# Mutating a minibinder against a septum formation-related domain

The target was a septum formation-related domain-containing protein from Actinomycetes.

Target sequence, possibly a single domain: MTPQRLQTLWWSWASSAAPGQSPVEDATGQYCGDSQPFGVWLVAGTASGTADRHCQVPAALPLAGPAAAQVTKDQNDCAAFLAAAKGEVLLDGKPVQLEKMEPTKITYETEQGSKEGFSCGLWFRANPLSPGQHTLTLRGSSGSFANEVNYDLAVVKL

Starting binder sequence: METLNEIVRRQAKREAKNFKDPSPDISYEDFKGYNPLVVVQYLRSQGQKALNKGDTELVEKIRKIIRKIIEKNPELFKKAIEE

Here is the predicted structure of the unmutated complex.
Amino acid sequence: MTPQRLQTLWWSWASSAAPGQSPVEDATGQYCGDSQPFGVWLVAGTASGTADRHCQVPAALPLAGPAAAQVTKDQNDCAAFLAAAKGEVLLDGKPVQLEKMEPTKITYETEQGSKEGFSCGLWFRANPLSPGQHTLTLRGSSGSFANEVNYDLAVVKL
Amino acid sequence: METLNEIVRRQAKREAKNFKDPSPDISYEDFKGYNPLVVVQYLRSQGQKALNKGDTELVEKIRKIIRKIIEKNPELFKKAIEE
Repeated sequence: MTPQRLQTLWWSWASSAAPGQSPVEDATGQYCGDSQPFGVWLVAGTASGTADRHCQVPAALPLAGPAAAQVTKDQNDCAAFLAAAKGEVLLDGKPVQLEKMEPTKITYETEQGSKEGFSCGLWFRANPLSPGQHTLTLRGSSGSFANEVNYDLAVVKL
Repeated sequence: METLNEIVRRQAKREAKNFKDPSPDISYEDFKGYNPLVVVQYLRSQGQKALNKGDTELVEKIRKIIRKIIEKNPELFKKAIEE
């Protein structure tokens, strides 16, 4: 899956939920399974602060998501966000390699219809997890943006 | 070009109103005649909500229904996964 395709799927997933029900706004993980694609399981940071989420995840799917991500109208704003971005992803307490995704033009779905923008950030991908309990921590910052999400993942055969 | 995943997400918004609410008597037969991709997306969402409520019996029933739908539609789900 290309950086453009992953970022398009993710922003569509994050932006197409009803107000207050997005995976980014989710305080508990109750919305984490909503509208998930079929070939990858997406995870989300939060807009600010911290969140602790409990999610059921299919065992056969790779995981992907951002430590720090933004979509902007102006490519230079995304480039500035990325230049200041820092991130860390821990899977079962172990660091996961981050992929730096340069500003890429995307068209994505929102609750109010399609939007265009430039997407960028620090992203991770992980192979499918074994059935059972796993932990996933997403940390990211850029400028005044900072977030941390701690997932408890219940990985199940489906 | 619009992908199968994008088509399903749009169609699910229109069709979710028609699905039976999850209950202890939910079964595979309740979802015959619907698009299998749309049903699985709906049931993944409902499975998470049942888990958050601690309804482990319903979670397991939902998992079994999802598994059966995928098993009955192997080429469709292979195509959707490969996008």

All structures and outcomes here came from computational prediction, and none from an assay.

## T3I

With T3I, the binder ranked below the starting design, the initial reference, in predicted binding. Binder T3, in a loop near the N-terminus, had only grazed target R5, and isoleucine made no lasting contact. Binder E6 also came near target E109, pairing two negative charges. The mutation was dropped.

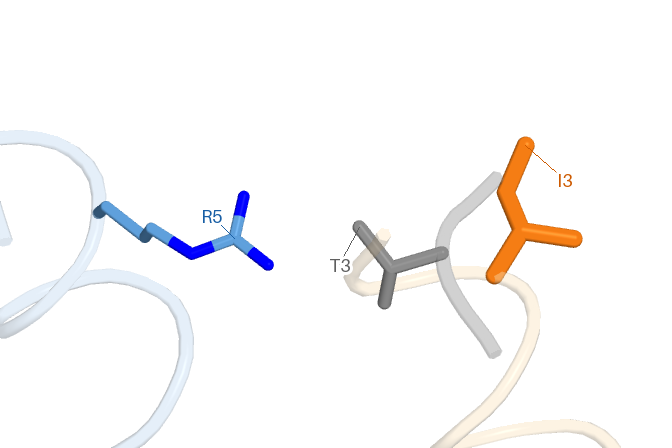
T3I beside target R5, with the old side chain in gray, the new one in orange and the target in blue. Throughout, dashed lines are the polar contacts of just the one model drawn; the description keeps to bonds found in a majority of the models.

## K13L

K13L was predicted to be detrimental to binding relative to the reference. In the binder's first helix, K13 had hydrogen-bonded to the backbone of target S16. Leucine has no side-chain donor and formed no persistent contact in its place, which may account for the decline. Lysine was kept.

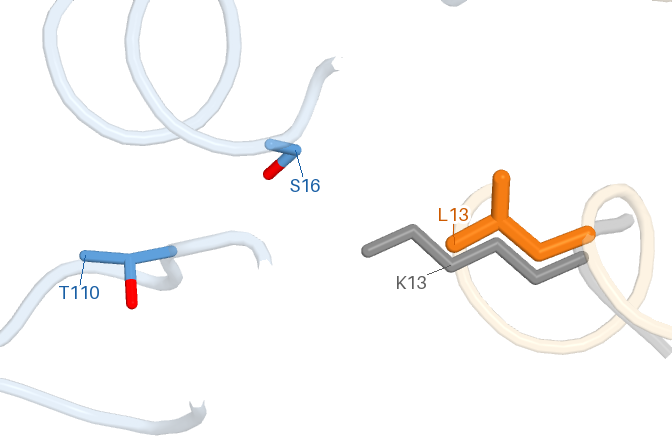
K13L with target S16 and T110.

## T3V

All told, the T3V mutant was expected to bind more weakly than the reference. Valine, like isoleucine, lost the light contact with target R5, and binder E6 again approached target E109. Binder N5 lost its hydrogen bond to the target's F38 backbone, while binder Q48 gained one to the G29 backbone. Both replacements retained threonine's branched shape without its hydroxyl, suggesting that polarity suited this position. T3 stayed.

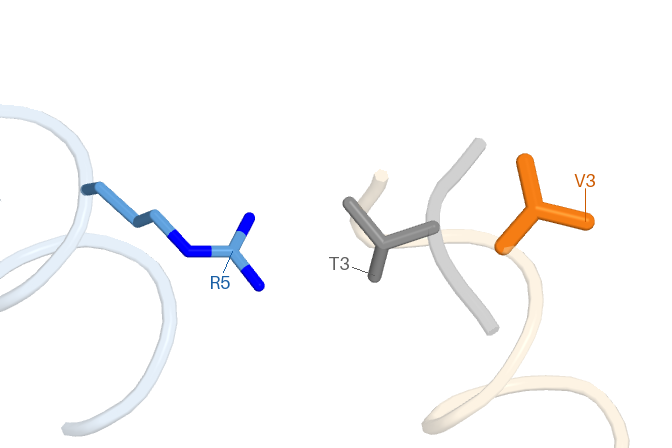
T3V beside target R5.

## R67E

R67E amounted to a neutral change in predicted binding. Binder R67, in the third helix, had rested against target L158, whereas glutamate made no regular contact. Since even a charge reversal was tolerated, this contact probably contributed little. The reference was unchanged.

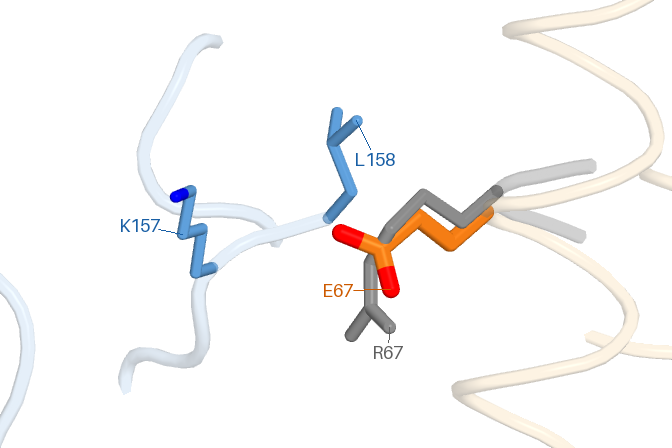
R67E with target K157 and L158.

## L37E

L37E sharply weakened predicted binding. Binder L37, in the second helix, had lain against target F38, as had binder V8, V40, F77, A80 and I81. The mutant could not be placed reliably on the target, so its contacts were unknown. A likely explanation was that glutamate put a charge, costly to strip of water, into the hydrophobic pocket around the aromatic ring. Leucine was retained.

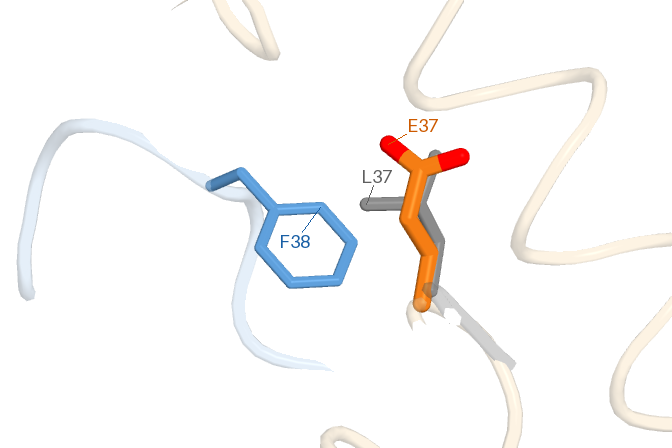
L37E beside target F38.

## R44K

With R44K, the binder ranked far below the reference in predicted binding. Binder R44, in the second helix, had hydrogen-bonded to the backbone of target P37, and the lysine mutant yielded no trustworthy binding arrangement. Positive charge alone evidently did not suffice. Arginine's longer reach and flat guanidinium group, which donates hydrogen bonds in several directions, may have been needed. R44 stayed.

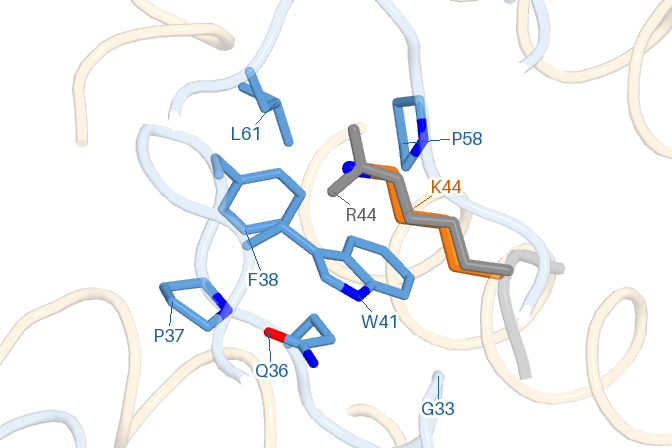
R44K, overlaid on the earlier design's pose, with target residues including Q36, P37, F38 and W41.

## K49R

K49R was likely beneficial for binding relative to the reference. Binder K49, in the second helix, had merely brushed target Q30 and D34. Arginine formed a salt bridge with D34 and lay against target Y31, while binder Q48 gained a hydrogen bond to the target's G29 backbone. A guanidinium group can pair with a carboxylate and also present a flat face to an aromatic ring, which plausibly explained the gain. This mutant became the reference.

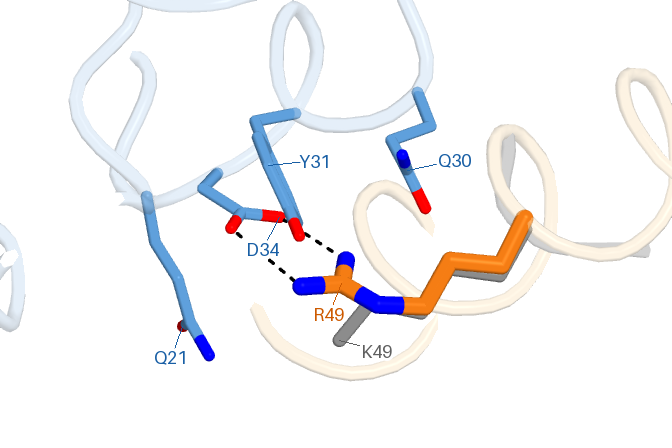
K49R with target Q21, Q30, Y31 and D34.

## K13I

Overall, the K13I mutant was predicted to bind about as well as the new reference. Isoleucine gave up lysine's hydrogen bond to the target's S16 backbone and only skimmed S16 and S35. Elsewhere, binder E6 and R10 formed salt bridges with target R5 and E109, respectively, and binder Q41 met target F38, while binder E83 lost a backbone hydrogen bond to R5.

Leucine and isoleucine had thus removed the same bond at position 13 with different results. The new contacts may have compensated here, although the two mutants also differed at position 49. K13I was not adopted.

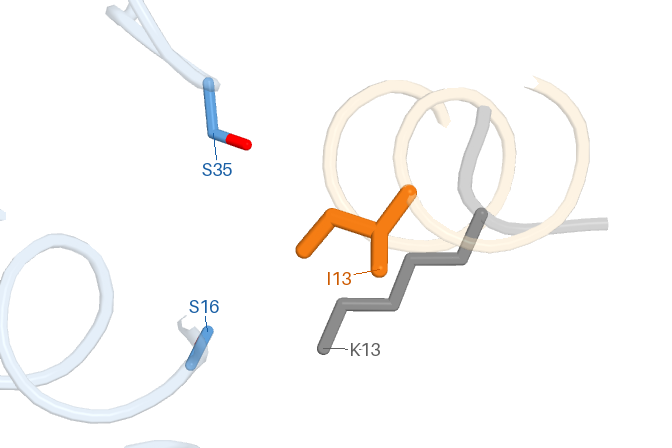
K13I with target S16 and S35.

## L51Y

The predicted result of L51Y was an improvement on the reference. Binder L51, in the second helix, had touched only target Q56. Tyrosine spread across target H54, C55, Q56 and A154, its broad ring apparently covering strand surface that leucine could not reach. Binder N52 gained hydrogen bonds to the target backbone at T28 and H54, and binder Q48 settled against Q56 while losing its bond to G29. These adjustments may have shared in the benefit. K49R/L51Y became the reference.

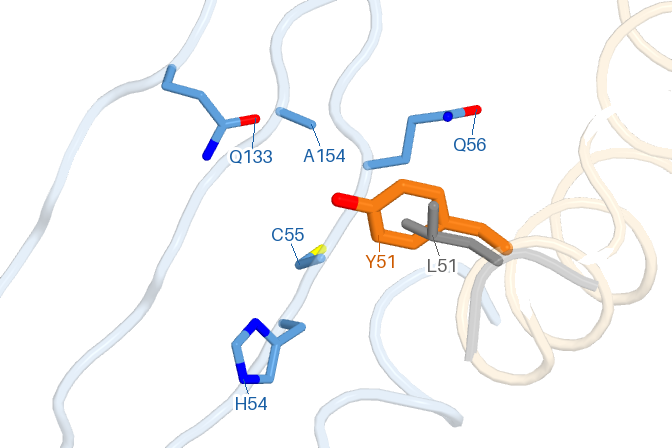
L51Y with target H54, C55, Q56, Q133 and A154.

## R63H

R63H left predicted binding essentially as it was. In the reference, R63 of the binder's third helix lay against target V156 and L158 and hydrogen-bonded to the K157 backbone. The shorter histidine kept the L158 contact and bonded to target Q56 instead, while binder Q48 no longer leaned against Q56. One polar contact seemed to substitute for another. The mutation was not kept.

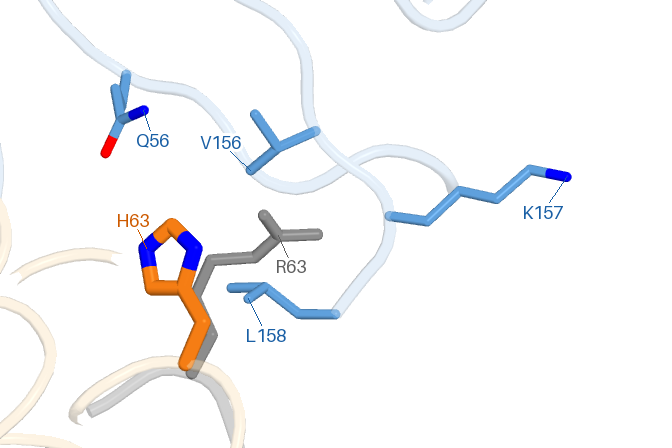
R63H with target Q56, V156, K157 and L158.

## S45G

With S45G, the binder ranked alongside the reference in predicted binding. Binder S45, in the second helix, had touched target D34 and hydrogen-bonded to it. Glycine, having no side chain, made only faint contact with G33 and D34, and binder R63 lost its bond to the target's K157 backbone. The serine hydroxyl appeared dispensable, perhaps because binder R49 also engaged D34. S45 remained in the reference.

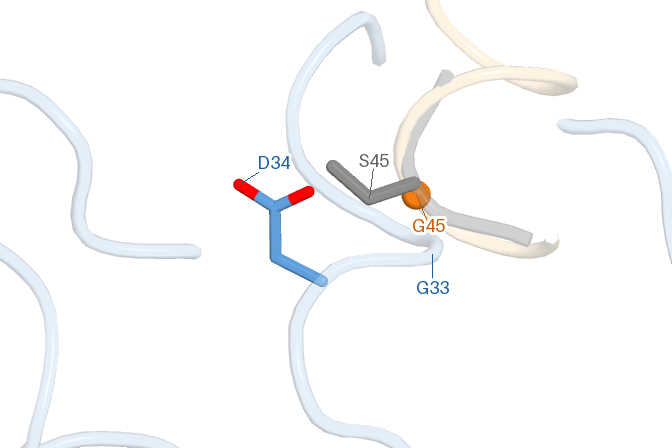
S45G with target G33 and D34.

## Q41M

Relative to the reference, Q41M was predicted to benefit binding. Binder Q41, in the second helix, had contacted target S35 and hydrogen-bonded to the Q36 backbone. Methionine gave up that bond, kept the S35 contact and reached target F38. Meanwhile, binder Q48 regained its bond to the target's G29 backbone and stopped leaning against Q56.

A flexible, nonpolar side chain probably completed the pocket around F38 better than an amide could. Glutamine had also reached F38 in the K13I mutant without a net gain, hinting that the chemistry of the contact mattered. Q41M/K49R/L51Y became the reference.

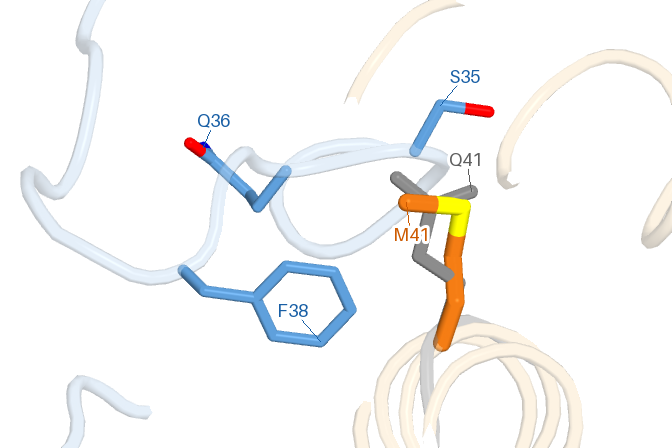
Q41M with target S35, Q36 and F38.

## R10K

On balance, the R10K mutant was expected to bind no differently from the reference. Binder R10, in the first helix, had no sustained target contact, and lysine came only into marginal contact with target E109. The exchange preserved the charge and had little to disturb. It was not carried forward.

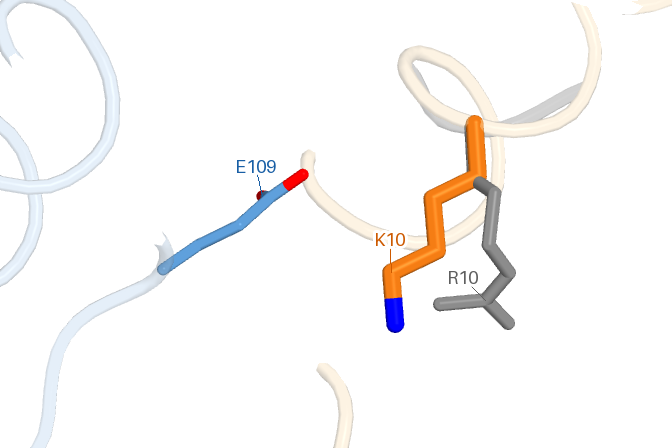
R10K beside target E109.

## I65V

I65V was a neutral change by prediction. Neither residue at this position in the binder's third helix made consistent contact with the target. Binder R67 lost a hydrogen bond to the target's L158 backbone at no evident cost, in keeping with the tolerance of R67E. The reference stood.

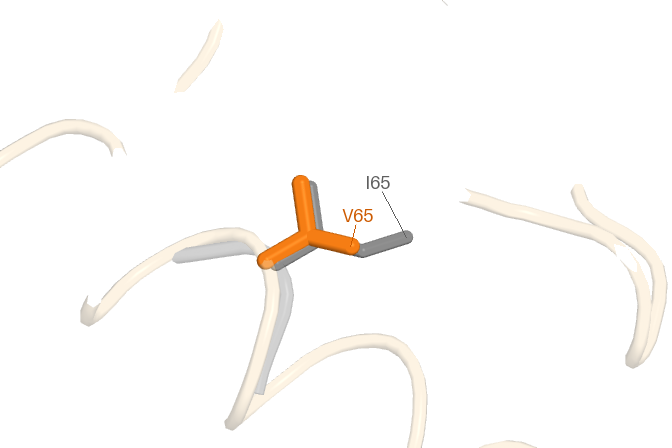
I65V, with no target residue close enough to be drawn.

## E83D

E83D made no appreciable difference to predicted binding. Binder E83, in the C-terminal loop, had hydrogen-bonded through its backbone to target R5. Aspartate preserved that bond and added a salt bridge to R5, and binder R44 regained its bond to the target's P37 backbone. The added contacts did not explain the unchanged outcome, though a salt bridge at a mobile chain end may be worth little. E83 was retained.

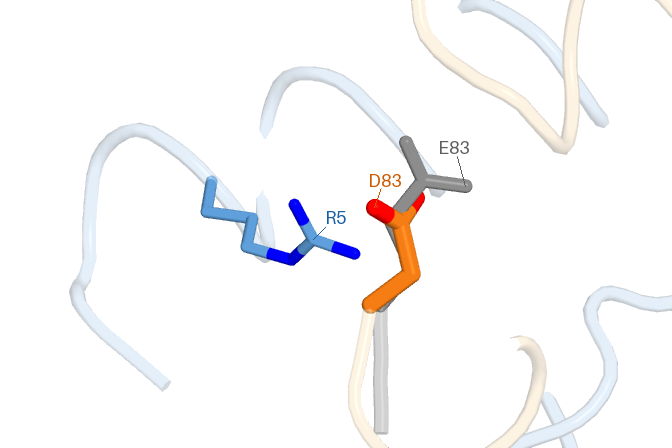
E83D beside target R5.

## The resulting design

The best design carried Q41M/K49R/L51Y, all in the second helix. It ranked far above the starting design in predicted binding, with a confidently modelled interface.

Final binder sequence: METLNEIVRRQAKREAKNFKDPSPDISYEDFKGYNPLVVVMYLRSQGQRAYNKGDTELVEKIRKIIRKIIEKNPELFKKAIEE

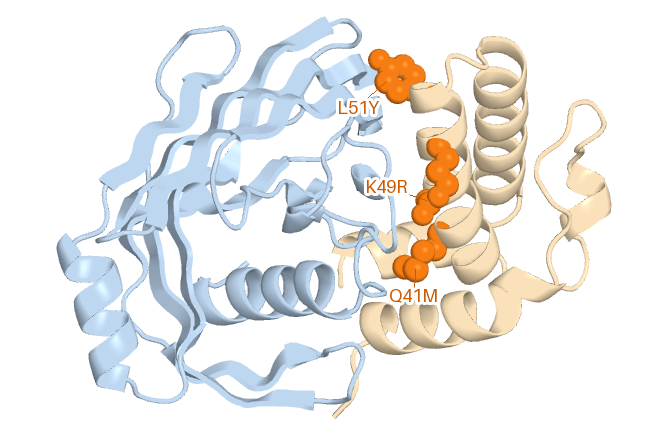
The final complex, with the target in pale blue, the binder in pale orange and the side chains changed by Q41M/K49R/L51Y as orange spheres.

## What the predictions favored

The predictions favored a hydrophobic pocket around target F38, built from binder V8, L37, V40, M41, F77, A80 and I81. Methionine suited position 41, and a negative charge at 37 was something to avoid. Position 44 needed arginine rather than lysine, although its bond to target P37 was absent from the final model, leaving the reason uncertain.

Farther along the second helix, the predictions favored arginine at 49 to engage target Y31 and D34, and a broad aromatic side chain at 51 to cover target H54, C55, Q56 and A154. The amides of binder Q48 and N52 bonded to the neighboring target backbone, though neither was tested by mutation.

Binder positions 10, 45, 63, 65, 67 and 83 tolerated the substitutions tried without predicted gain. Nonpolar replacements were best avoided at position 3 and offered no advantage at 13, where lysine could bond to the backbone of target S16. The predicted gains came from side chains in the second helix that already touched the target and could be exchanged for a better fit in shape and chemistry.